# A two-helix minibinder against a DUF302 protein

The most distinctive residue of this site is a loop tyrosine, which lay against several side chains of the starting 63-residue minibinder. The target is a DUF302 domain-containing protein from a Pseudomonadota bacterium. All structures and outcomes here were computed, and none came from an assay.

Target sequence: MKTLLRGRQLLLITVGLLAFNSSNASAHDHDSALNYMTLNGLRAVALQVEGIRRDFTRFGLNADTILATTTKVLSDNGIDVVDLDFAKSHPDAALMRIKLNANENQYRFYMYGISIELKQKLSLNNPAGGFISATIWRQGKTGVIMPTDLRQINDRIAELLAEFIDDYRSQNPKRVSIVQ

Starting binder: SKIEEIEEEFAKEMSKRAREMNRLKDDEGMDPNIVFAMAMEAGKKIYFKYEALIDKAEAEAAQ

Predicted starting complex, target first:
Amino acid sequence: MKTLLRGRQLLLITVGLLAFNSSNASAHDHDSALNYMTLNGLRAVALQVEGIRRDFTRFGLNADTILATTTKVLSDNGIDVVDLDFAKSHPDAALMRIKLNANENQYRFYMYGISIELKQKLSLNNPAGGFISATIWRQGKTGVIMPTDLRQINDRIAELLAEFIDDYRSQNPKRVSIVQ
Amino acid sequence: SKIEEIEEEFAKEMSKRAREMNRLKDDEGMDPNIVFAMAMEAGKKIYFKYEALIDKAEAEAAQ
């Protein structure tokens, strides 16, 4: 009887984590002054959490908890959490996507990538008008983890959020002094 | 049970190896591609070590 090591529920094996490693190379861009400037005047986000499967909950990784915790962090720093339709139609709003890519291999551990990305609709400068979706901020982390330790990804998310808040505050200093 | 004990030790050893791989990447600055290749090799060794222990325990239980 080999139920846990050779379980029939073995998930897909992939090298998709290598492609995610390429997106982590952009982490160095957040230190440039131009990357910070895109956050000036941001007041609201619509929040999405992706790639947190329901079965991860038994190991302490829960999408609803991540949503609630992230909402509190953003609200405490003067950023409203709004619905997607509001974010699409409001120039001071963006979509914040928290995304986990986690692929269990045949040896029963994960290579994962976790990222936070902000996207904003920007108008095209031409007579016909039009809009594009642009990434205005992105950071990510990668690692190796056993399924039973998936709760540690909450710490990676908290670290990424702290980096975002630092960058946000550097571009919006007067919002901190107004809130009482 | 013997099988449950073996599986608990597998999880502990694999978790310890995963923590070391992350430390090499995050604290020592090792190239992530090298770390992931090392993690695959170490994980493979640990996996087959415990597969053999489970096979042995199952054979002994069948007697």

Binder helix 1 ran past the target's Phe109, Val144 and Met146, while helix 2 covered that tyrosine, Tyr107, and reached the target's N-terminal segment. Each step made one substitution in the reference, meaning the best design so far.

## The Tyr107 loop and the N-terminal segment

Taken alone, M40V was predicted to bind less tightly than the reference. On helix 2, Met40 had reached the target's Asn105, Tyr107 and Met111. The shorter, branched valine no longer reached Asn105, and more distant contacts with target Leu4 and Arg6 also went. Methionine's length probably mattered here.

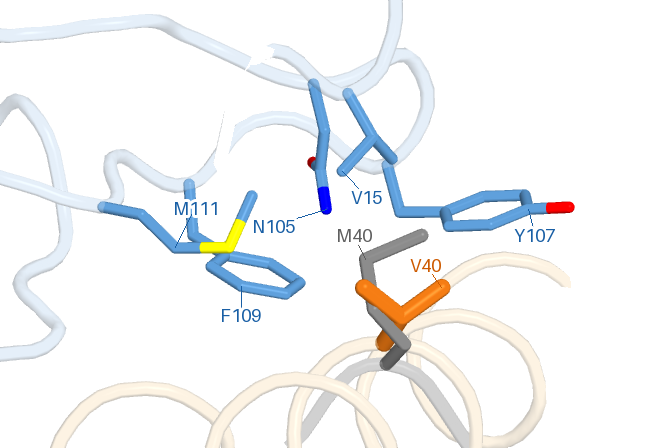
M40V near target Asn105, Tyr107 and Met111, with the old side chain gray, the new one orange and target residues blue. Each close-up shows one of several predicted models, with close polar atoms joined by dashes; the text counts only contacts that most of the models share.

The modelled interface after K44L was much less stable. Binder Lys44 had rested against target Tyr107, and with leucine no reliable pose emerged. Lysine can lay its flexible chain along an aromatic ring while offering a positive charge, a combination leucine could not reproduce.

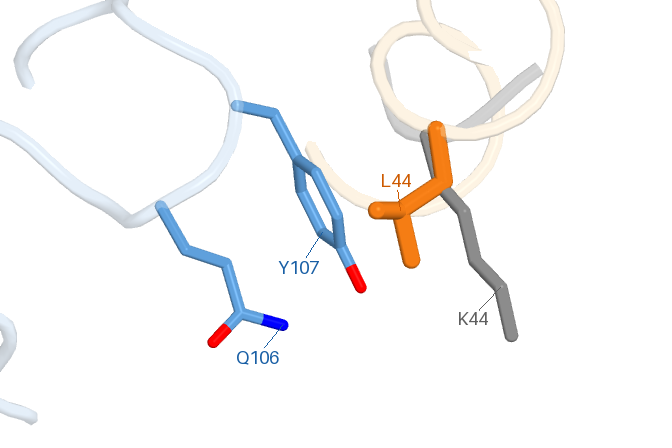
K44L laid onto the earlier pose, beside target Gln106 and Tyr107.

Once Y47R was made, the predicted interaction was severely undermined. Binder Tyr47 had bridged the target's Leu5, Tyr107 and Arg108, whereas the arginine variant could not be placed with confidence. Losing the ring and putting a positive charge near Arg108 were both plausible causes.

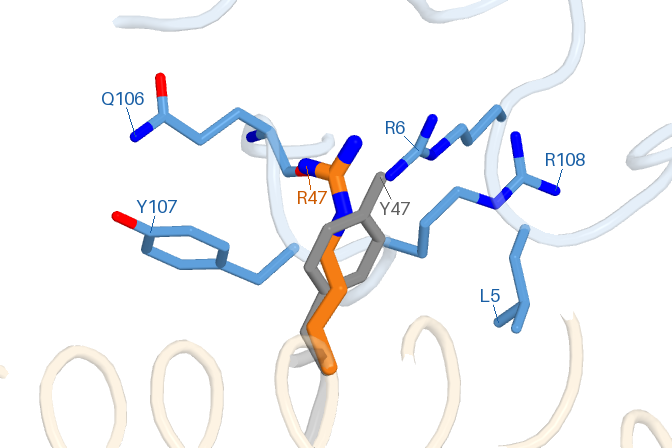
Y47R laid onto the earlier pose, near target Leu5, Tyr107 and Arg108.

Upon E7M, the complex was expected to form far less readily. Glu7, early in helix 1, had touched target Leu4 and hydrogen-bonded to its backbone. Methionine made no lasting contact, which suggested that a greasy side chain was a poor replacement for that polar link.

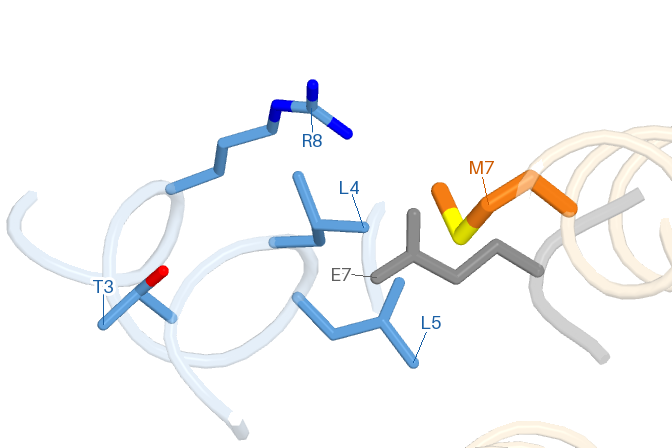
E7M near target Thr3, Leu4 and Leu5.

Carrying G43S, the modelled complex appeared less stable than the reference. Gly43 on helix 2 had only grazed target Tyr107 and Phe109. Serine leaned on Phe109 and hydrogen-bonded to Asn105, and binder Ala18 also met Phe109. However, binder Ala39 lost target Val144 and binder Tyr47 lost Arg108. Even a small side chain may have disturbed the close fit.

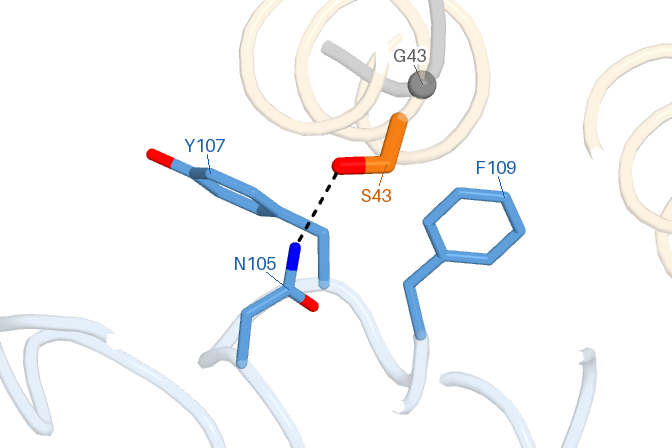
G43S among target Asn105, Tyr107 and Phe109.

On its own, K44E was predicted to bind much less tightly. The binder's lysine on target Tyr107 gave way to a shorter, negative side chain, and again no dependable pose resulted. Being charged was apparently not enough, consistent with an aromatic face preferring a cation.

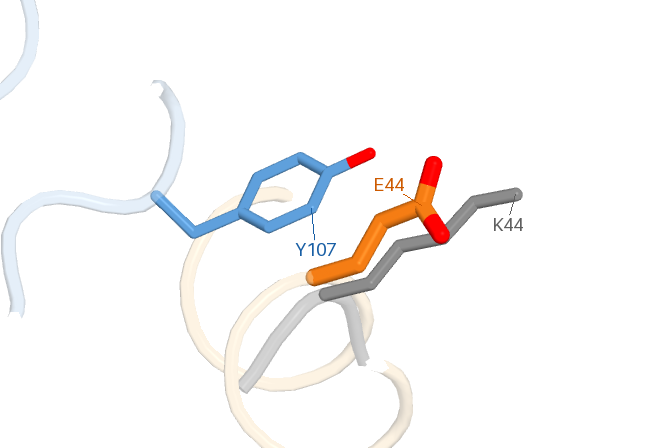
K44E laid onto the earlier pose, beside target Tyr107.

## The Thr142–Val144 strand and the edges of the site

The computed interface after K25L was more stable. Lys25 on helix 1 had hydrogen-bonded to the backbone of target Thr142, whereas leucine sat against Gly143. Binder Met21 now touched Val144, and binder Asp26 formed a salt bridge with Arg156. Meanwhile, binder Glu7 lost its packing against Leu4, Phe36 left Gly143, and Glu51 lost its salt bridge to Arg6.

A more compact, neutral residue may have let this end of the helix settle better, though the contacts did not single out a cause. K25L was carried forward as the new reference.

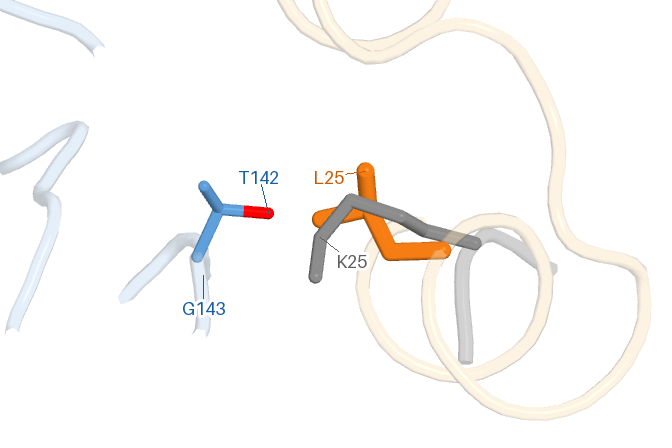
K25L beside target Thr142 and Gly143.

With E51F made, the predicted interaction was badly weakened. Glu51 on helix 2 had no persistent partner in the new reference, and phenylalanine gained a contact with target Arg6, so the contacts did not explain the loss. Perhaps an acid still suited this basic stretch of the target.

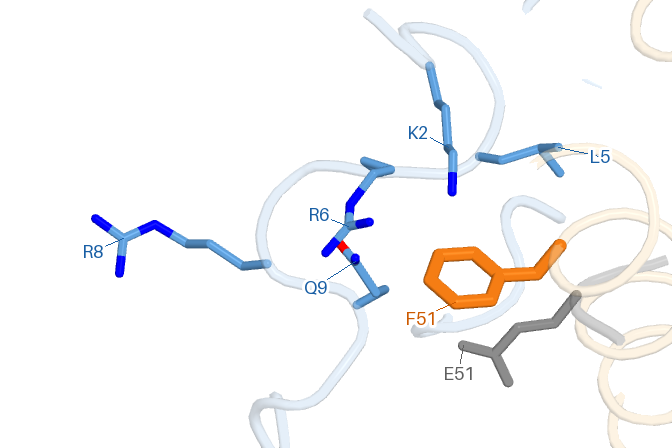
E51F near target Lys2, Leu5, Arg6 and Arg8.

Upon K44F, the complex was predicted to form much less readily. A ring might have stacked with target Tyr107, but no trustworthy pose was found. Aliphatic, acidic and aromatic replacements had now all fared badly, pointing to lysine's particular mix of reach, flexibility and positive charge.

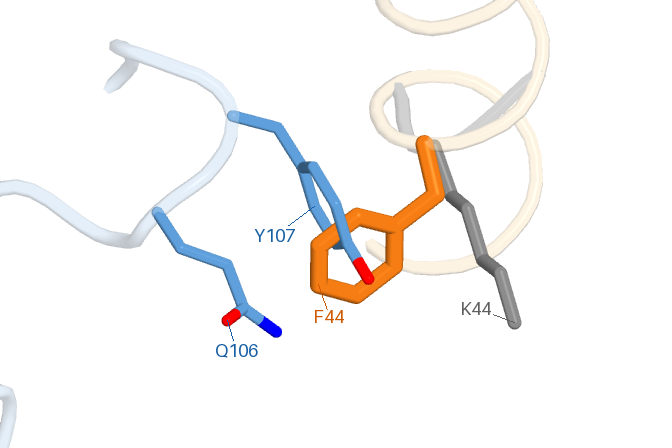
K44F laid onto the earlier pose, beside target Gln106 and Tyr107.

With S15Y, the computed complex appeared far less stable than the reference. Ser15 on helix 1 had hydrogen-bonded to target Asp149, and the tyrosine variant's placement was uncertain. Tyrosine also has a hydroxyl, but carries it much farther out on a ring that probably did not fit.

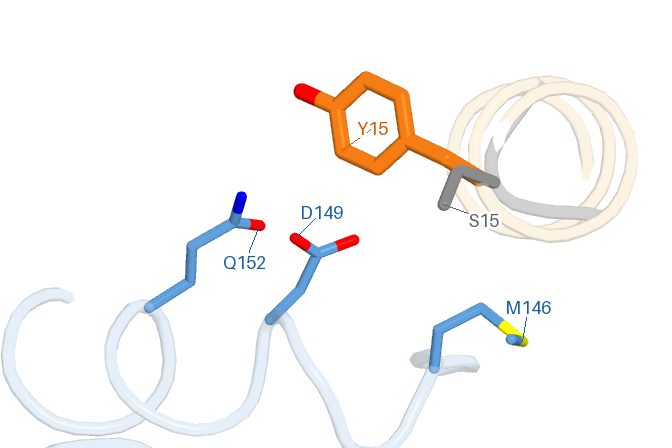
S15Y laid onto the earlier pose, near target Met146 and Asp149.

By itself, L25F was expected to bind far less tightly than the reference. Where binder Leu25 had touched target Gly143, phenylalanine touched Thr142 as well, but the binder moved. The rigid ring was probably too bulky to sit against this strand in the previous orientation.

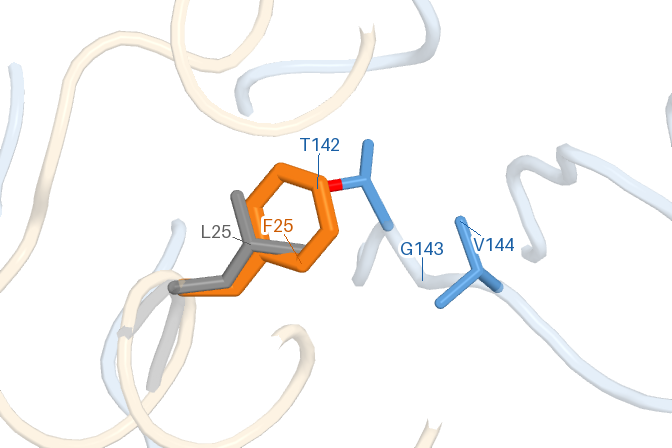
L25F near target Thr142, Gly143 and Val144, with the old binder laid onto the new pose.

## The Phe109 patch and its surroundings

The interface after M14L was predicted to be less stable. Met14 on helix 1 had contacted target Phe109 and Met146. Leucine kept both partners, yet the pose changed. As at position 40, a branched side chain seemed to fit less well than flexible methionine.

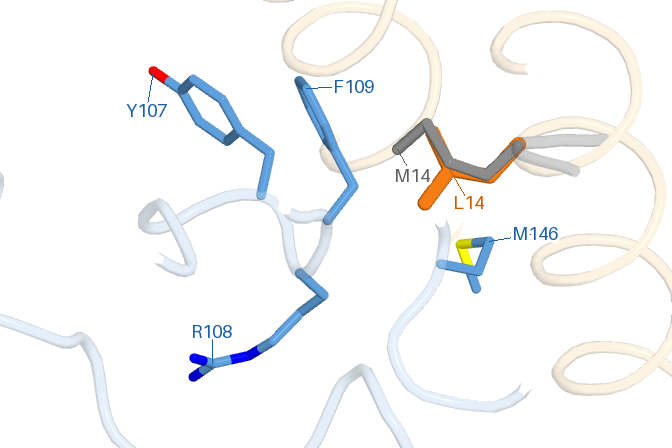
M14L beside target Phe109 and Met146.

Once E58A was made, the modelled interaction stayed about as strong as in the reference. Glu58, near the end of helix 2, had formed a salt bridge with target Arg6. Alanine held no regular contact and the binder repositioned, so that peripheral ion pair apparently contributed little. The substitution was not kept.

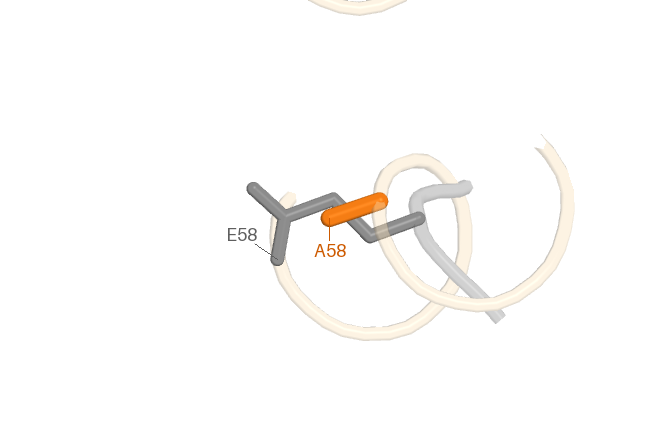
E58A with the old binder laid onto the new pose and no target residue close enough to draw.

Upon A39F, the complex was expected to form less readily. Ala39 on helix 2 had nestled against target Phe109 and Val144. Phenylalanine met the same partners, and binder Met40 gained Phe109, but the pose-level benefit one might expect from more contact did not follow. The likely problem was crowding of a space that alanine already filled.

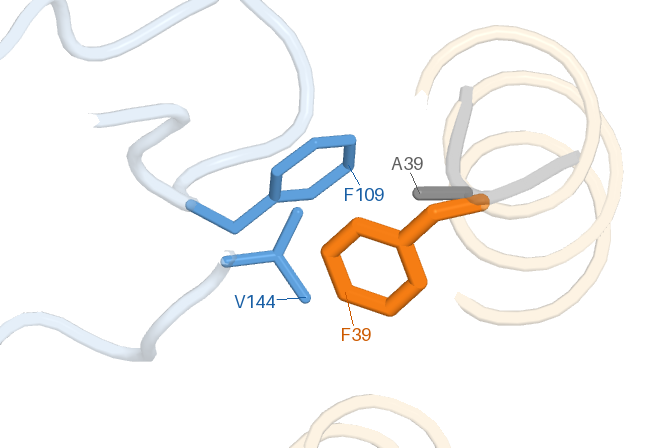
A39F near target Phe109 and Val144, with the old binder laid onto the new pose.

Carrying R17M, the modelled complex appeared more stable than the reference. Arg17 on helix 1 had no consistent target contact, while methionine reached both Phe109 and Val144. A flexible nonpolar chain plausibly extended the hydrophobic interface where a charged tip could not. R17M joined K25L in the reference.

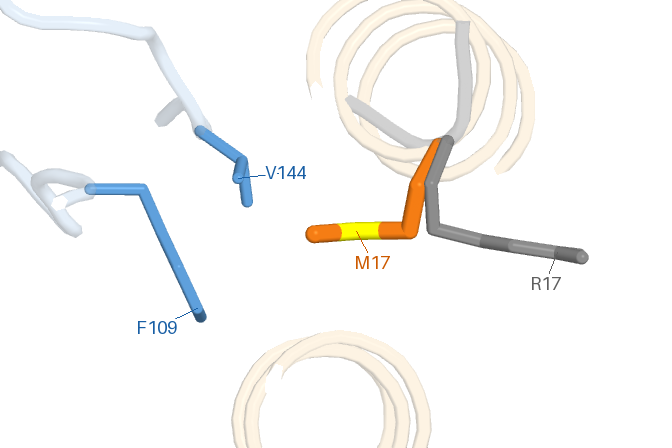
R17M beside target Phe109 and Val144.

Taken alone, A18R was predicted to bind much less tightly than that reference. Binder Ala18 had sat against target Val144. Arginine added Ile145, but the binder shifted, and its Met17 and Ala39 both lost Val144. The long, charged side chain probably pried the hydrophobic cluster open.

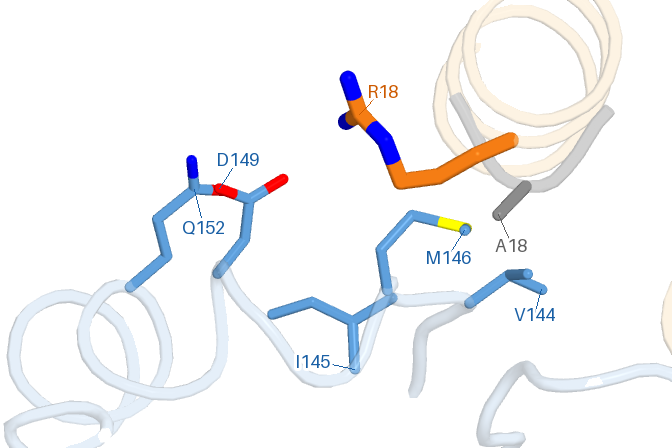
A18R near target Val144, Ile145 and Met146.

The computed interface after L25S was about as stable as before. Binder Leu25 had rested on target Gly143, whereas serine only brushed Thr142. The earlier gain therefore probably owed more to removing lysine without adding bulk than to leucine's own packing. Leucine stayed in the reference.

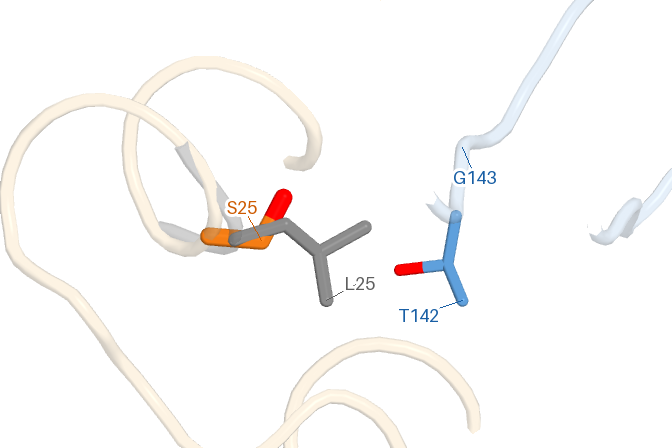
L25S beside target Thr142 and Gly143.

## The whole interface

The best design was R17M+K25L, predicted with a confident interface to bind far better than the start.

Final binder: SKIEEIEEEFAKEMSKMAREMNRLLDDEGMDPNIVFAMAMEAGKKIYFKYEALIDKAEAEAAQ

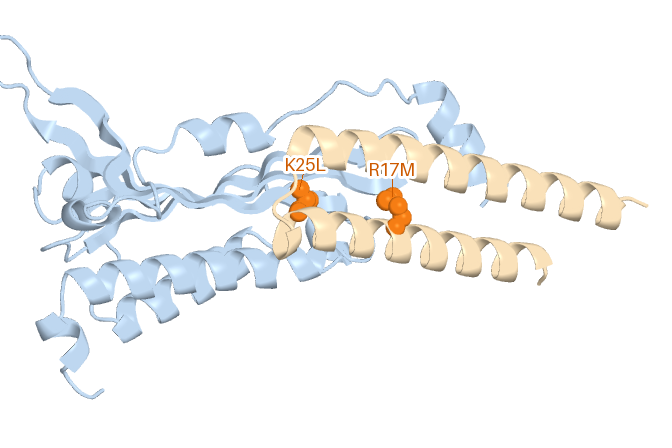
The final complex, with the target pale blue, the binder pale orange and the changed side chains as orange spheres.

The predictions favored a close nonpolar fit around the target's Phe109 and Val144. That meant flexible methionines at binder positions 14 and 17, with small residues at 18, 39 and 43. Binder Met21, Phe36 and a hydrogen bond from Asn22 to the Val144 backbone completed this region, and Asp26 paired with target Arg156, though these positions were never varied.

Around target Tyr107, the models preferred methionine at binder position 40, lysine at 44 and tyrosine at 47, with the untested Phe48 alongside. Position 25 did best with a neutral residue of modest size, either leucine or serine. At the margins, Glu58 was dispensable, but Glu7, Ser15 and Glu51 were better left polar, even though none held a steady contact in the final model.

The changes to avoid, by these predictions, were bulk in tight spaces, branched replacements for the interface methionines, arginine at 18 or 47, and loss of Lys44. Added contacts were no guarantee of improvement, especially when they moved the binder or broke up the packing already there.